# A minibinder for the ascorbate-specific PTS system EIIA component

The binder covers a mixed surface on the ascorbate-specific PTS system EIIA component from Fusobacterium, where helices, loops and a short piece of strand present aliphatic and aromatic side chains alongside charged ones. All structures and binding effects here are computed, so however plausible, they remain predictions.

Target: MLKNAVKGRVNIVENVNDWKEAITLAAKPLVEDGSVENSYIDAMIANVNKFGTYIVIAPKVAMPHSRPEDGVNKNCVSLLKVNEGVLFEGEEEKVYVFFVLGAVNSDSHIETLMELMELIEDEEKIDEIIEAGNVQEIMDLI

Starting binder: SLLAELASFIIFLGIFGDDEDFEKFRKLYQKFKKEVRKGNKEKAEKLAEELEKAYEEIEKKLQ

A model of the two together, with the target as the first chain:
């Protein structure tokens, strides 16, 4: 389920200027396939500016998200790995893996979220994703 | 694990919860993460209890 949900929406970049660029790049495939509007990117960035780094949900991992009315057209998830990592203000460790999450309602979203949490809780799997050299290697791990 | 369950709920609230529930839970969640990172076990345990109570209160409202 998670593997199919992210298919075609997994990317690797060497570095970014800051966490805003990481969120923007992670969401780009979802804008391109019509899953979310550009306003959703703006909303996710605004959430971090307003509420801080609550989206850093595990070591090395962030899950940017916002409300359905901020621009979600269908349930979606993407994965961006930033090889050099991103340091959020107030955090002591870098984030390397960004899962952007869009949901239209609570009922249809829960299975994907549960699978994501199982993956994120597996620190060895996350480290393998961080060490991966290409998108196919990441796809094989999930 | 407790951290994964709390992360799941903070994400749920950030998407679907009302602003008051989200703010209350987020503040406790971020304090909890900070105390765990510092190794302050006693403070982290107290915050975990507060988070569990907040979770139960919010769940009741969703019934």
């Amino acid at each position: 389920m998670l593997k199919n949900a992210v298919k075609g929406r997994v990317n690797i970049v060497e570095n970014v200027n800051d966490w805003k660029e990481a969120i923007t790049l992670a969401a780009k495939p979802l804008v391109e396939d019509g899953s979310v509007e550009n306003s959703y990117i703006d909303a996710m960035i605004a959430n971090v500016n307003k509420f801080g780094t609550y989206i850093v949900i595990a070591p090395k991992v962030a899950m940017p998200h916002s409300r359905p009315e901020d621009g979600v057209n269908k349930n979606c998830v993407s994965l961006l790995k930033v090889n050099e990592g991103v340091l959020f203000e107030g955090e002591e460790e870098k984030v390397y893996v960004f899962f952007v999450l869009g949901a239209v309602n609570s009922d249809s979203h829960i299975e994907t979220l549960m699978e994501l949490m199982e993956l994120i809780e597996d620190e060895e799997k996350i480290d393998e994703i961080i060490e991966a050299g290409n998108v196919q290697e990441i796809m094989d791990l999930i | 694990s407790l951290l994964a369950e709390l992360a799941s709920f903070i994400i749920f609230l950030g998407i679907f919860g009302d602003d008051e529930d989200f703010e209350k839970f987020r503040k406790l969640y971020q304090k909890f993460k900070k105390e765990v990172r510092k190794g302050n076990k006693e403070k982290a345990e107290k915050l975990a209890e507060e988070l569990e109570k907040a979770y139960e209160e919010i769940e009741k409202k969703l019934q």

The binder's first helix lies against the target's I57, M63, H65 and L113, and its second faces F51 and Y54. Every residue named below with a number under 40 is the binder's, and the rest are the target's. Each variant is built on the working design, the best so far, and compared with it.

## G14R + I15M

G14R + I15M confers essentially no change in predicted binding. In the first helix, R14 reaches the target's F51, Y54 and H65, but brings positive charge near R67. M15 keeps most of isoleucine's contacts, trading P68 for G102. Gains and costs may cancel.

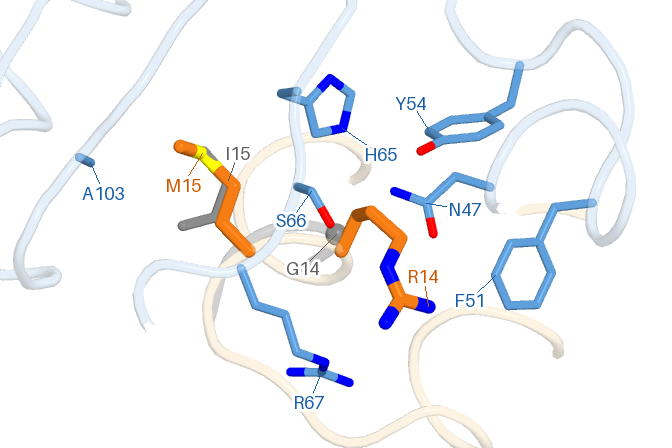
G14R and I15M near target F51, Y54, H65, R67 and A103, with old side chains gray, new ones orange and target residues blue. In every panel, a dashed line is a polar contact in that particular model; the text follows the consensus of the predictions, so the two can differ.

## G14L + R26E

The modelled interaction loses much of its strength, and no reliable pose emerges. Leucine adds bulk where glycine grazes the target's H65. In the second helix, glutamate replaces an arginine that lies against F51 and Y54 and hydrogen-bonds to the F51 backbone. Either change could be responsible.

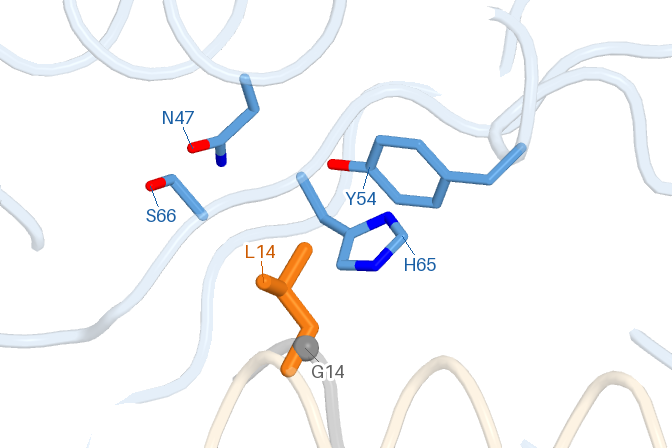
G14L near target N47, Y54, H65 and S66.

## A7M + R26Y

The prediction for A7M + R26Y is far worse. M7, in the first helix, adds the target's M117 to its I57 contact. Y26 retains Y54 but loses F51, including the hydrogen bond, suggesting that an aromatic ring substitutes poorly for arginine's long, hydrogen-donating side chain.

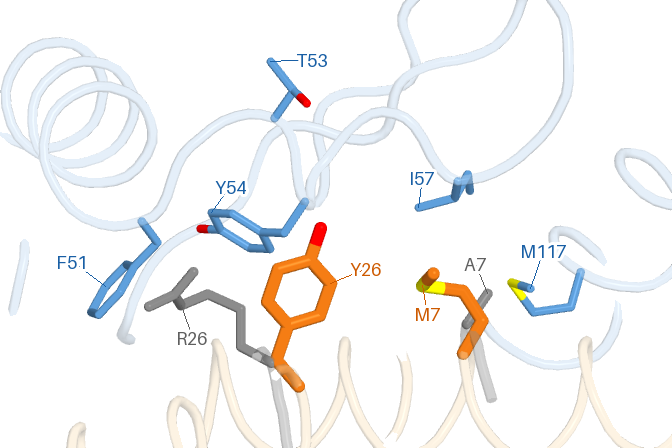
A7M and R26Y near target F51, Y54, I57 and M117.

## D18E + R26H

D18E + R26H greatly diminishes predicted binding. Loop position 18 only brushes the target's R67 with either acid. The shorter H26 retains F51 contact but loses Y54 and the hydrogen bond, making it the likelier cause, even though E23 gains a salt bridge to K50.

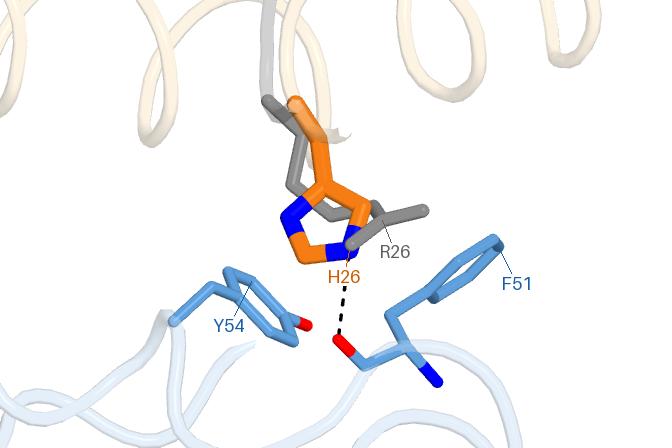
R26H near target F51 and Y54.

## A4I + I10F

This variant's computed interaction is much weaker. In the first helix, I4 still meets the target's E121 and F10 settles against Y54. However, S1 loses its backbone hydrogen bond to E121, and the A7–I57 and Q30–Y54 contacts disappear. The added bulk may shift the helix.

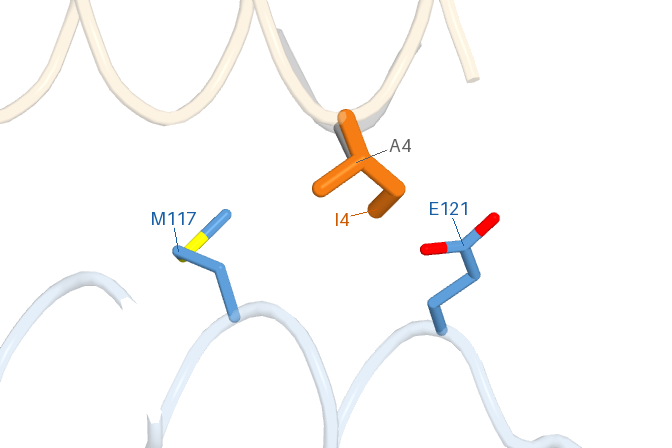
A4I near target M117 and E121.

## I11L + Q30E

I11L + Q30E is predicted to be far worse, with no dependable placement. I11 nests centrally among the target's I57, M63, H65 and L113, where leucine's different branching may fit poorly. E30 also puts a charge where the second helix meets Y54.

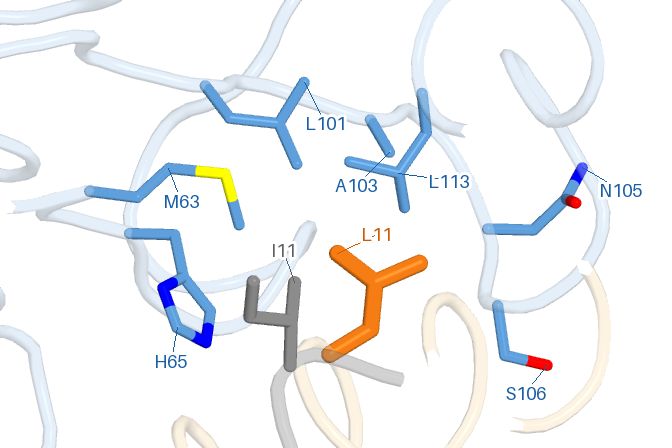
I11L near target M63, H65, L101 and L113.

## I11A + F16Y

Predicted binding falls sharply with I11A + F16Y, and the pose becomes uncertain. Alanine removes most of the central hydrophobic side chain. Tyrosine adds a hydroxyl to the ring that ends the first helix against the target's P68, A103, N105 and S106. Their effects cannot be separated.

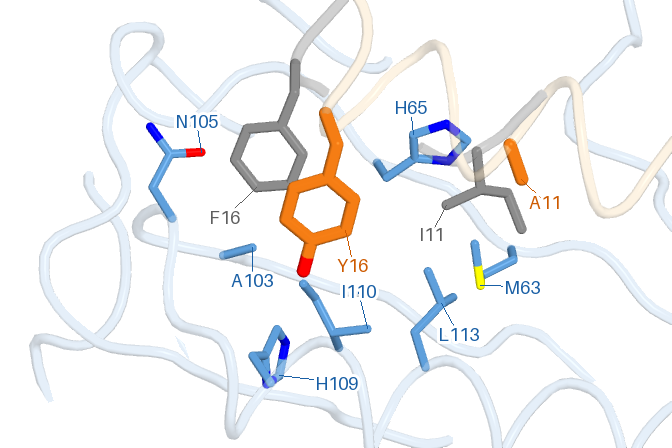
I11A and F16Y near target M63, H65, N105, H109 and L113.

## D19N + E23V

The modelled interaction weakens greatly, leaving no trustworthy pose. Both substitutions lie early in the second helix. Neutral asparagine cannot preserve D19's salt bridge with the target's R67, while valine shortens a side chain resting on F51 and favors helices less.

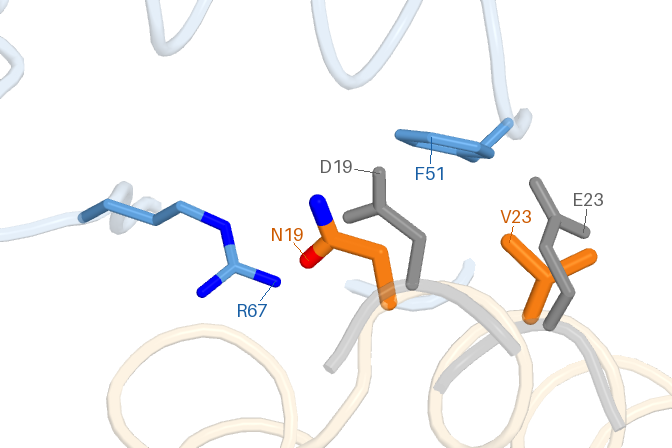
D19N and E23V, laid onto the earlier design's pose, near target F51 and R67.

## I11Y + R26V

For I11Y + R26V, the computed verdict is far worse. Y11 gains the target's L101 but leaves I57, while I15 and F16 lose contacts, suggesting that the ring is too large. V26 keeps only Y54, forfeiting the hydrogen bond to F51.

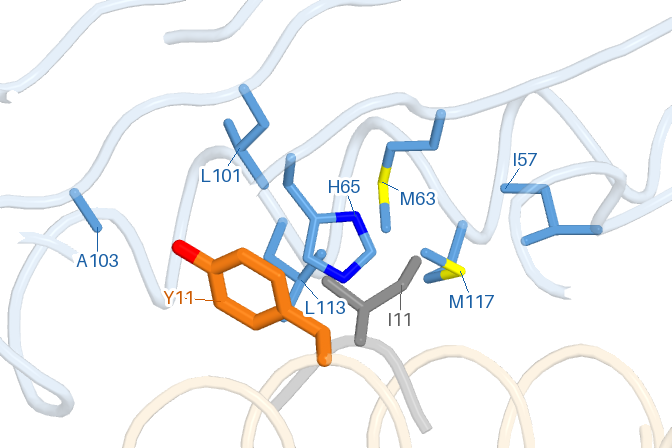
I11Y near target I57, M63, H65, L101 and L113.

## F12S + G17W

F12S + G17W confers much poorer predicted binding, without a convincing pose. Serine removes a first-helix ring that skims the target's S106. Tryptophan replaces the loop glycine whose backbone hydrogen-bonds to R67, and may obstruct a turn that needs glycine's flexibility.

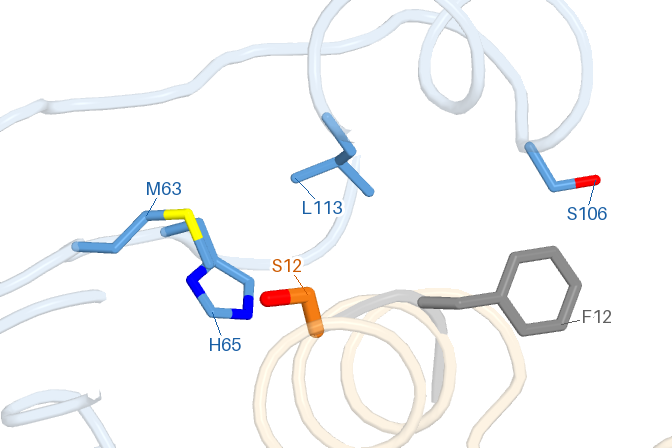
F12S near target M63, H65, S106 and L113.

## S8D + Q30T

The predicted interaction gains strength. In the first helix, D8 keeps serine's contact with the target's M117 and adds L113, while T30 withdraws from Y54. Broader contact may help, though it hardly explains an acid suiting these hydrophobic neighbors. Both substitutions enter the working design, with credit unassigned.

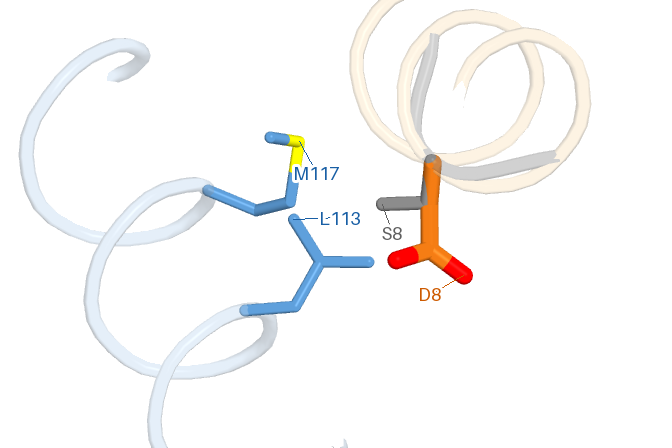
S8D near target L113 and M117.

## G14D + R37M

G14D + R37M comes out far worse in the prediction, with no settled pose. Aspartate introduces bulk and charge close to the target's H65. Methionine removes the second helix's salt bridge to E91. Either could be costly.

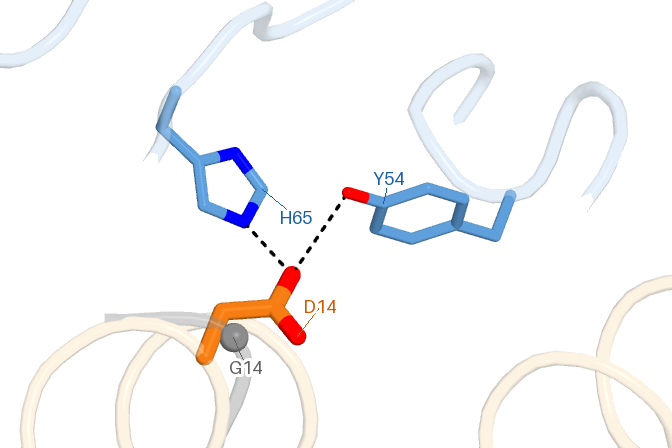
G14D near target Y54 and H65.

## F22Y + K33F

F22Y + K33F strongly reduces predicted binding. In the second helix, Y22 retains the target's F51 and Y54. F33 reaches A58 and P59 but cannot make lysine's hydrogen bonds to the T53 and V56 backbone, and the R37–E91 salt bridge also disappears. These polar losses plausibly outweigh the new contacts.

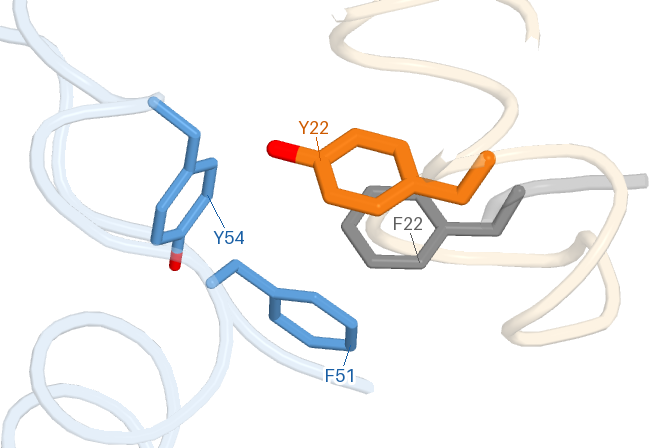
F22Y near target F51 and Y54.

## E23S + Y29H

The computed interaction loses considerable strength, and the binder cannot be placed reliably. Serine shortens the side chain that meets the target's F51. Histidine replaces a second-helix tyrosine lightly touching Y54, V56 and I57. Both may leave this face underfilled.

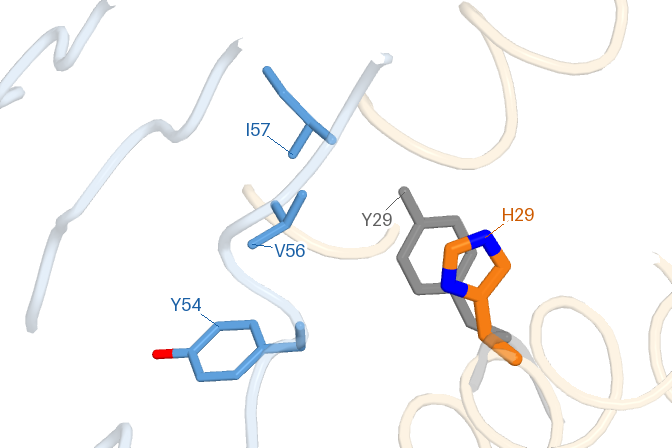
Y29H near target Y54, V56 and I57.

## D8E + Y29R

The predicted result for D8E + Y29R is far worse. E8 retains the target's L113 and M117. R29 gains a hydrogen bond to the I57 backbone, while K33 loses its bond to T53. This exchange does not readily explain so large a drop.

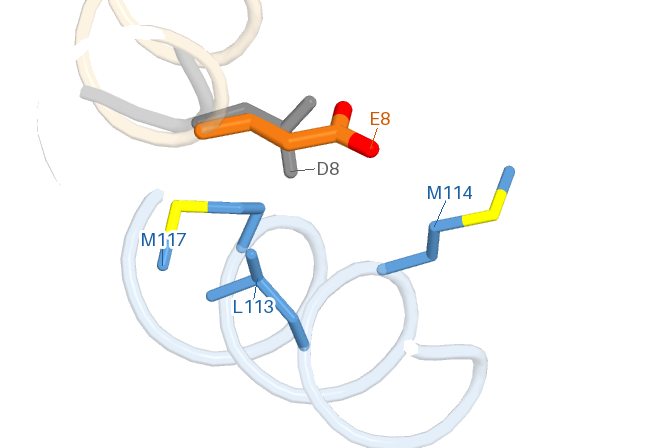
D8E near target L113, M114 and M117.

## I15M + D18S

I15M + D18S confers improved predicted binding. M15 again trades the target's P68 for G102 while keeping H65, L101 and A103, and its flexible chain may suit this strand surface. S18, like aspartate, only grazes R67. Neither is tested alone, and both join the working design.

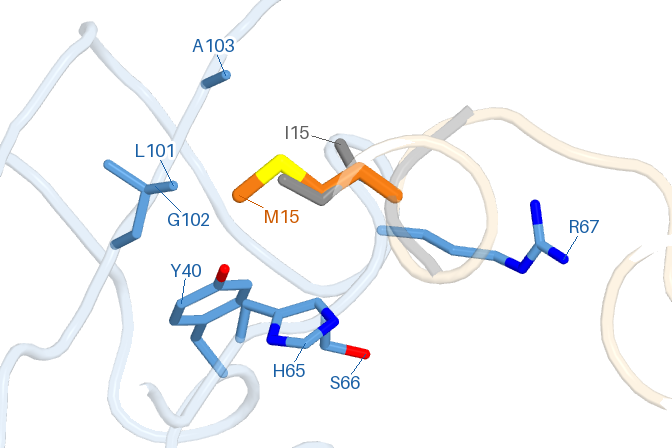
I15M near target H65, L101, G102 and A103.

## A4M + G14R

This variant's modelled interaction loses strength. M4 extends beyond the target's E121 to M117 and I120. R14 again reaches F51, Y54 and H65 while approaching R67. Charge repulsion may be a cost here, one that I15M could have offset in the earlier pairing.

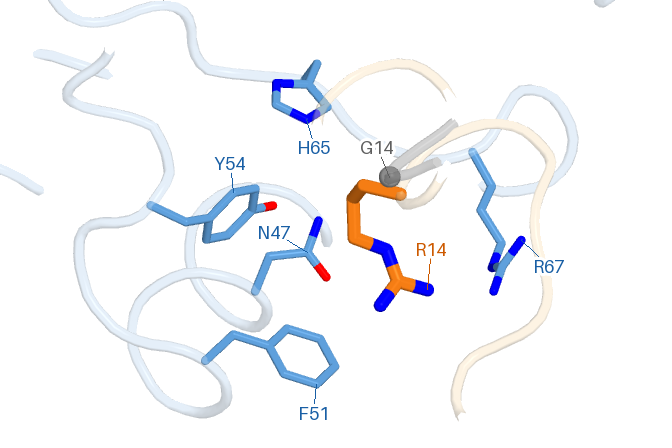
G14R near target F51, Y54, H65 and R67.

## A4M + R37K

A4M + R37K makes no appreciable difference in the prediction. M4 now contacts only the target's E121, as alanine does. K37 moves the salt bridge from E91 to E92, suggesting that either positive side chain can serve this acidic loop. Tolerance of M4 here also casts suspicion on R14 in the preceding variant.

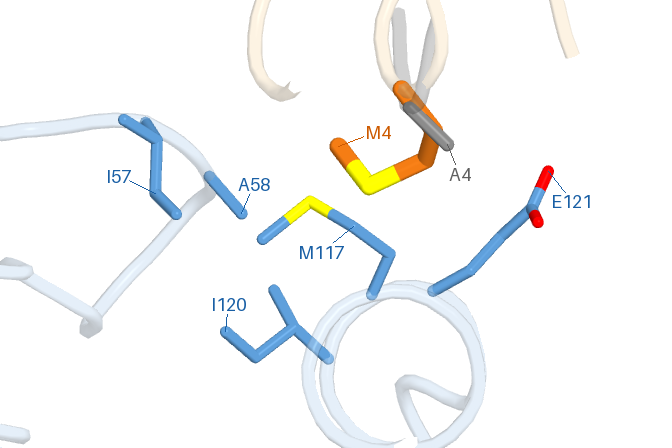
A4M near target M117, I120 and E121.

## L3R + Y29W

L3R + Y29W leaves predicted binding about the same. Early in the first helix, R3 skims the target's I57, A58 and P59, where leucine makes no lasting contact. W29 keeps Y54, hydrogen-bonds to its backbone and adds I57, but A7 loses I57, perhaps cancelling the gain. Neither substitution is kept.

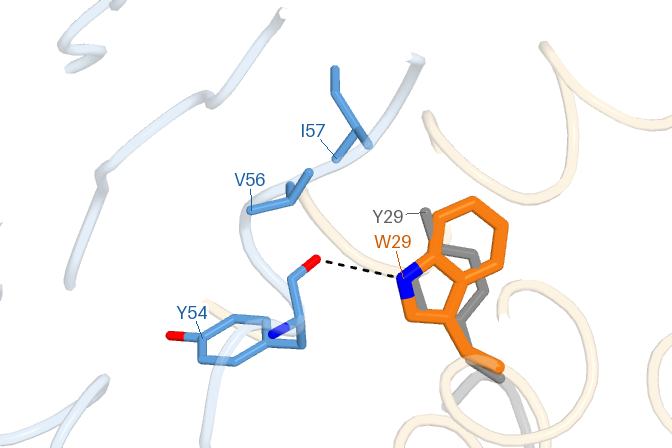
Y29W near target Y54, V56 and I57.

## The final design and what the target favors

The best design carries S8D + I15M + D18S + Q30T. It is predicted to bind far better than the start, with a confidently modelled interface.

Final binder: SLLAELADFIIFLGMFGSDEDFEKFRKLYTKFKKEVRKGNKEKAEKLAEELEKAYEEIEKKLQ

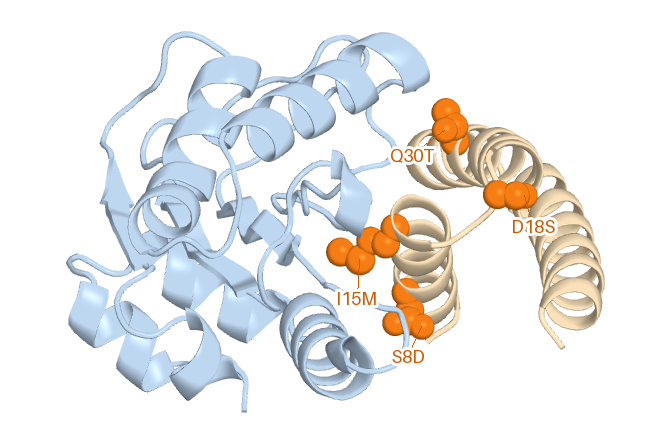
The final complex, with the target pale blue, the binder pale orange and side chains that differ from the start as orange spheres.

Because substitutions come in pairs, these preferences are inferences. Along the binder's first helix, the predictions favor isoleucine at 11 against the target's I57, M63, H65 and L113, flexible methionine at 15 beside L101 to A103, and phenylalanines at 12 and 16 near H109. Aspartate suits position 8, and glycine is the safest choice at 14 and 17.

Along the second helix, they favor F22, E23 and R26 around the target's F51, a large aromatic at 29 beside Y54, and hydrogen-bond donors at 26 and 33, as arginine and lysine, for the target's backbone. Complementary charges flank this patch, with D19 facing R67 and a positive residue at 37 facing E91 or E92.

The predictions argue against reshaping I11, replacing R26, placing positive charge at 14 near R67, or trading the interface's hydrogen bonds and salt bridges for hydrophobic bulk.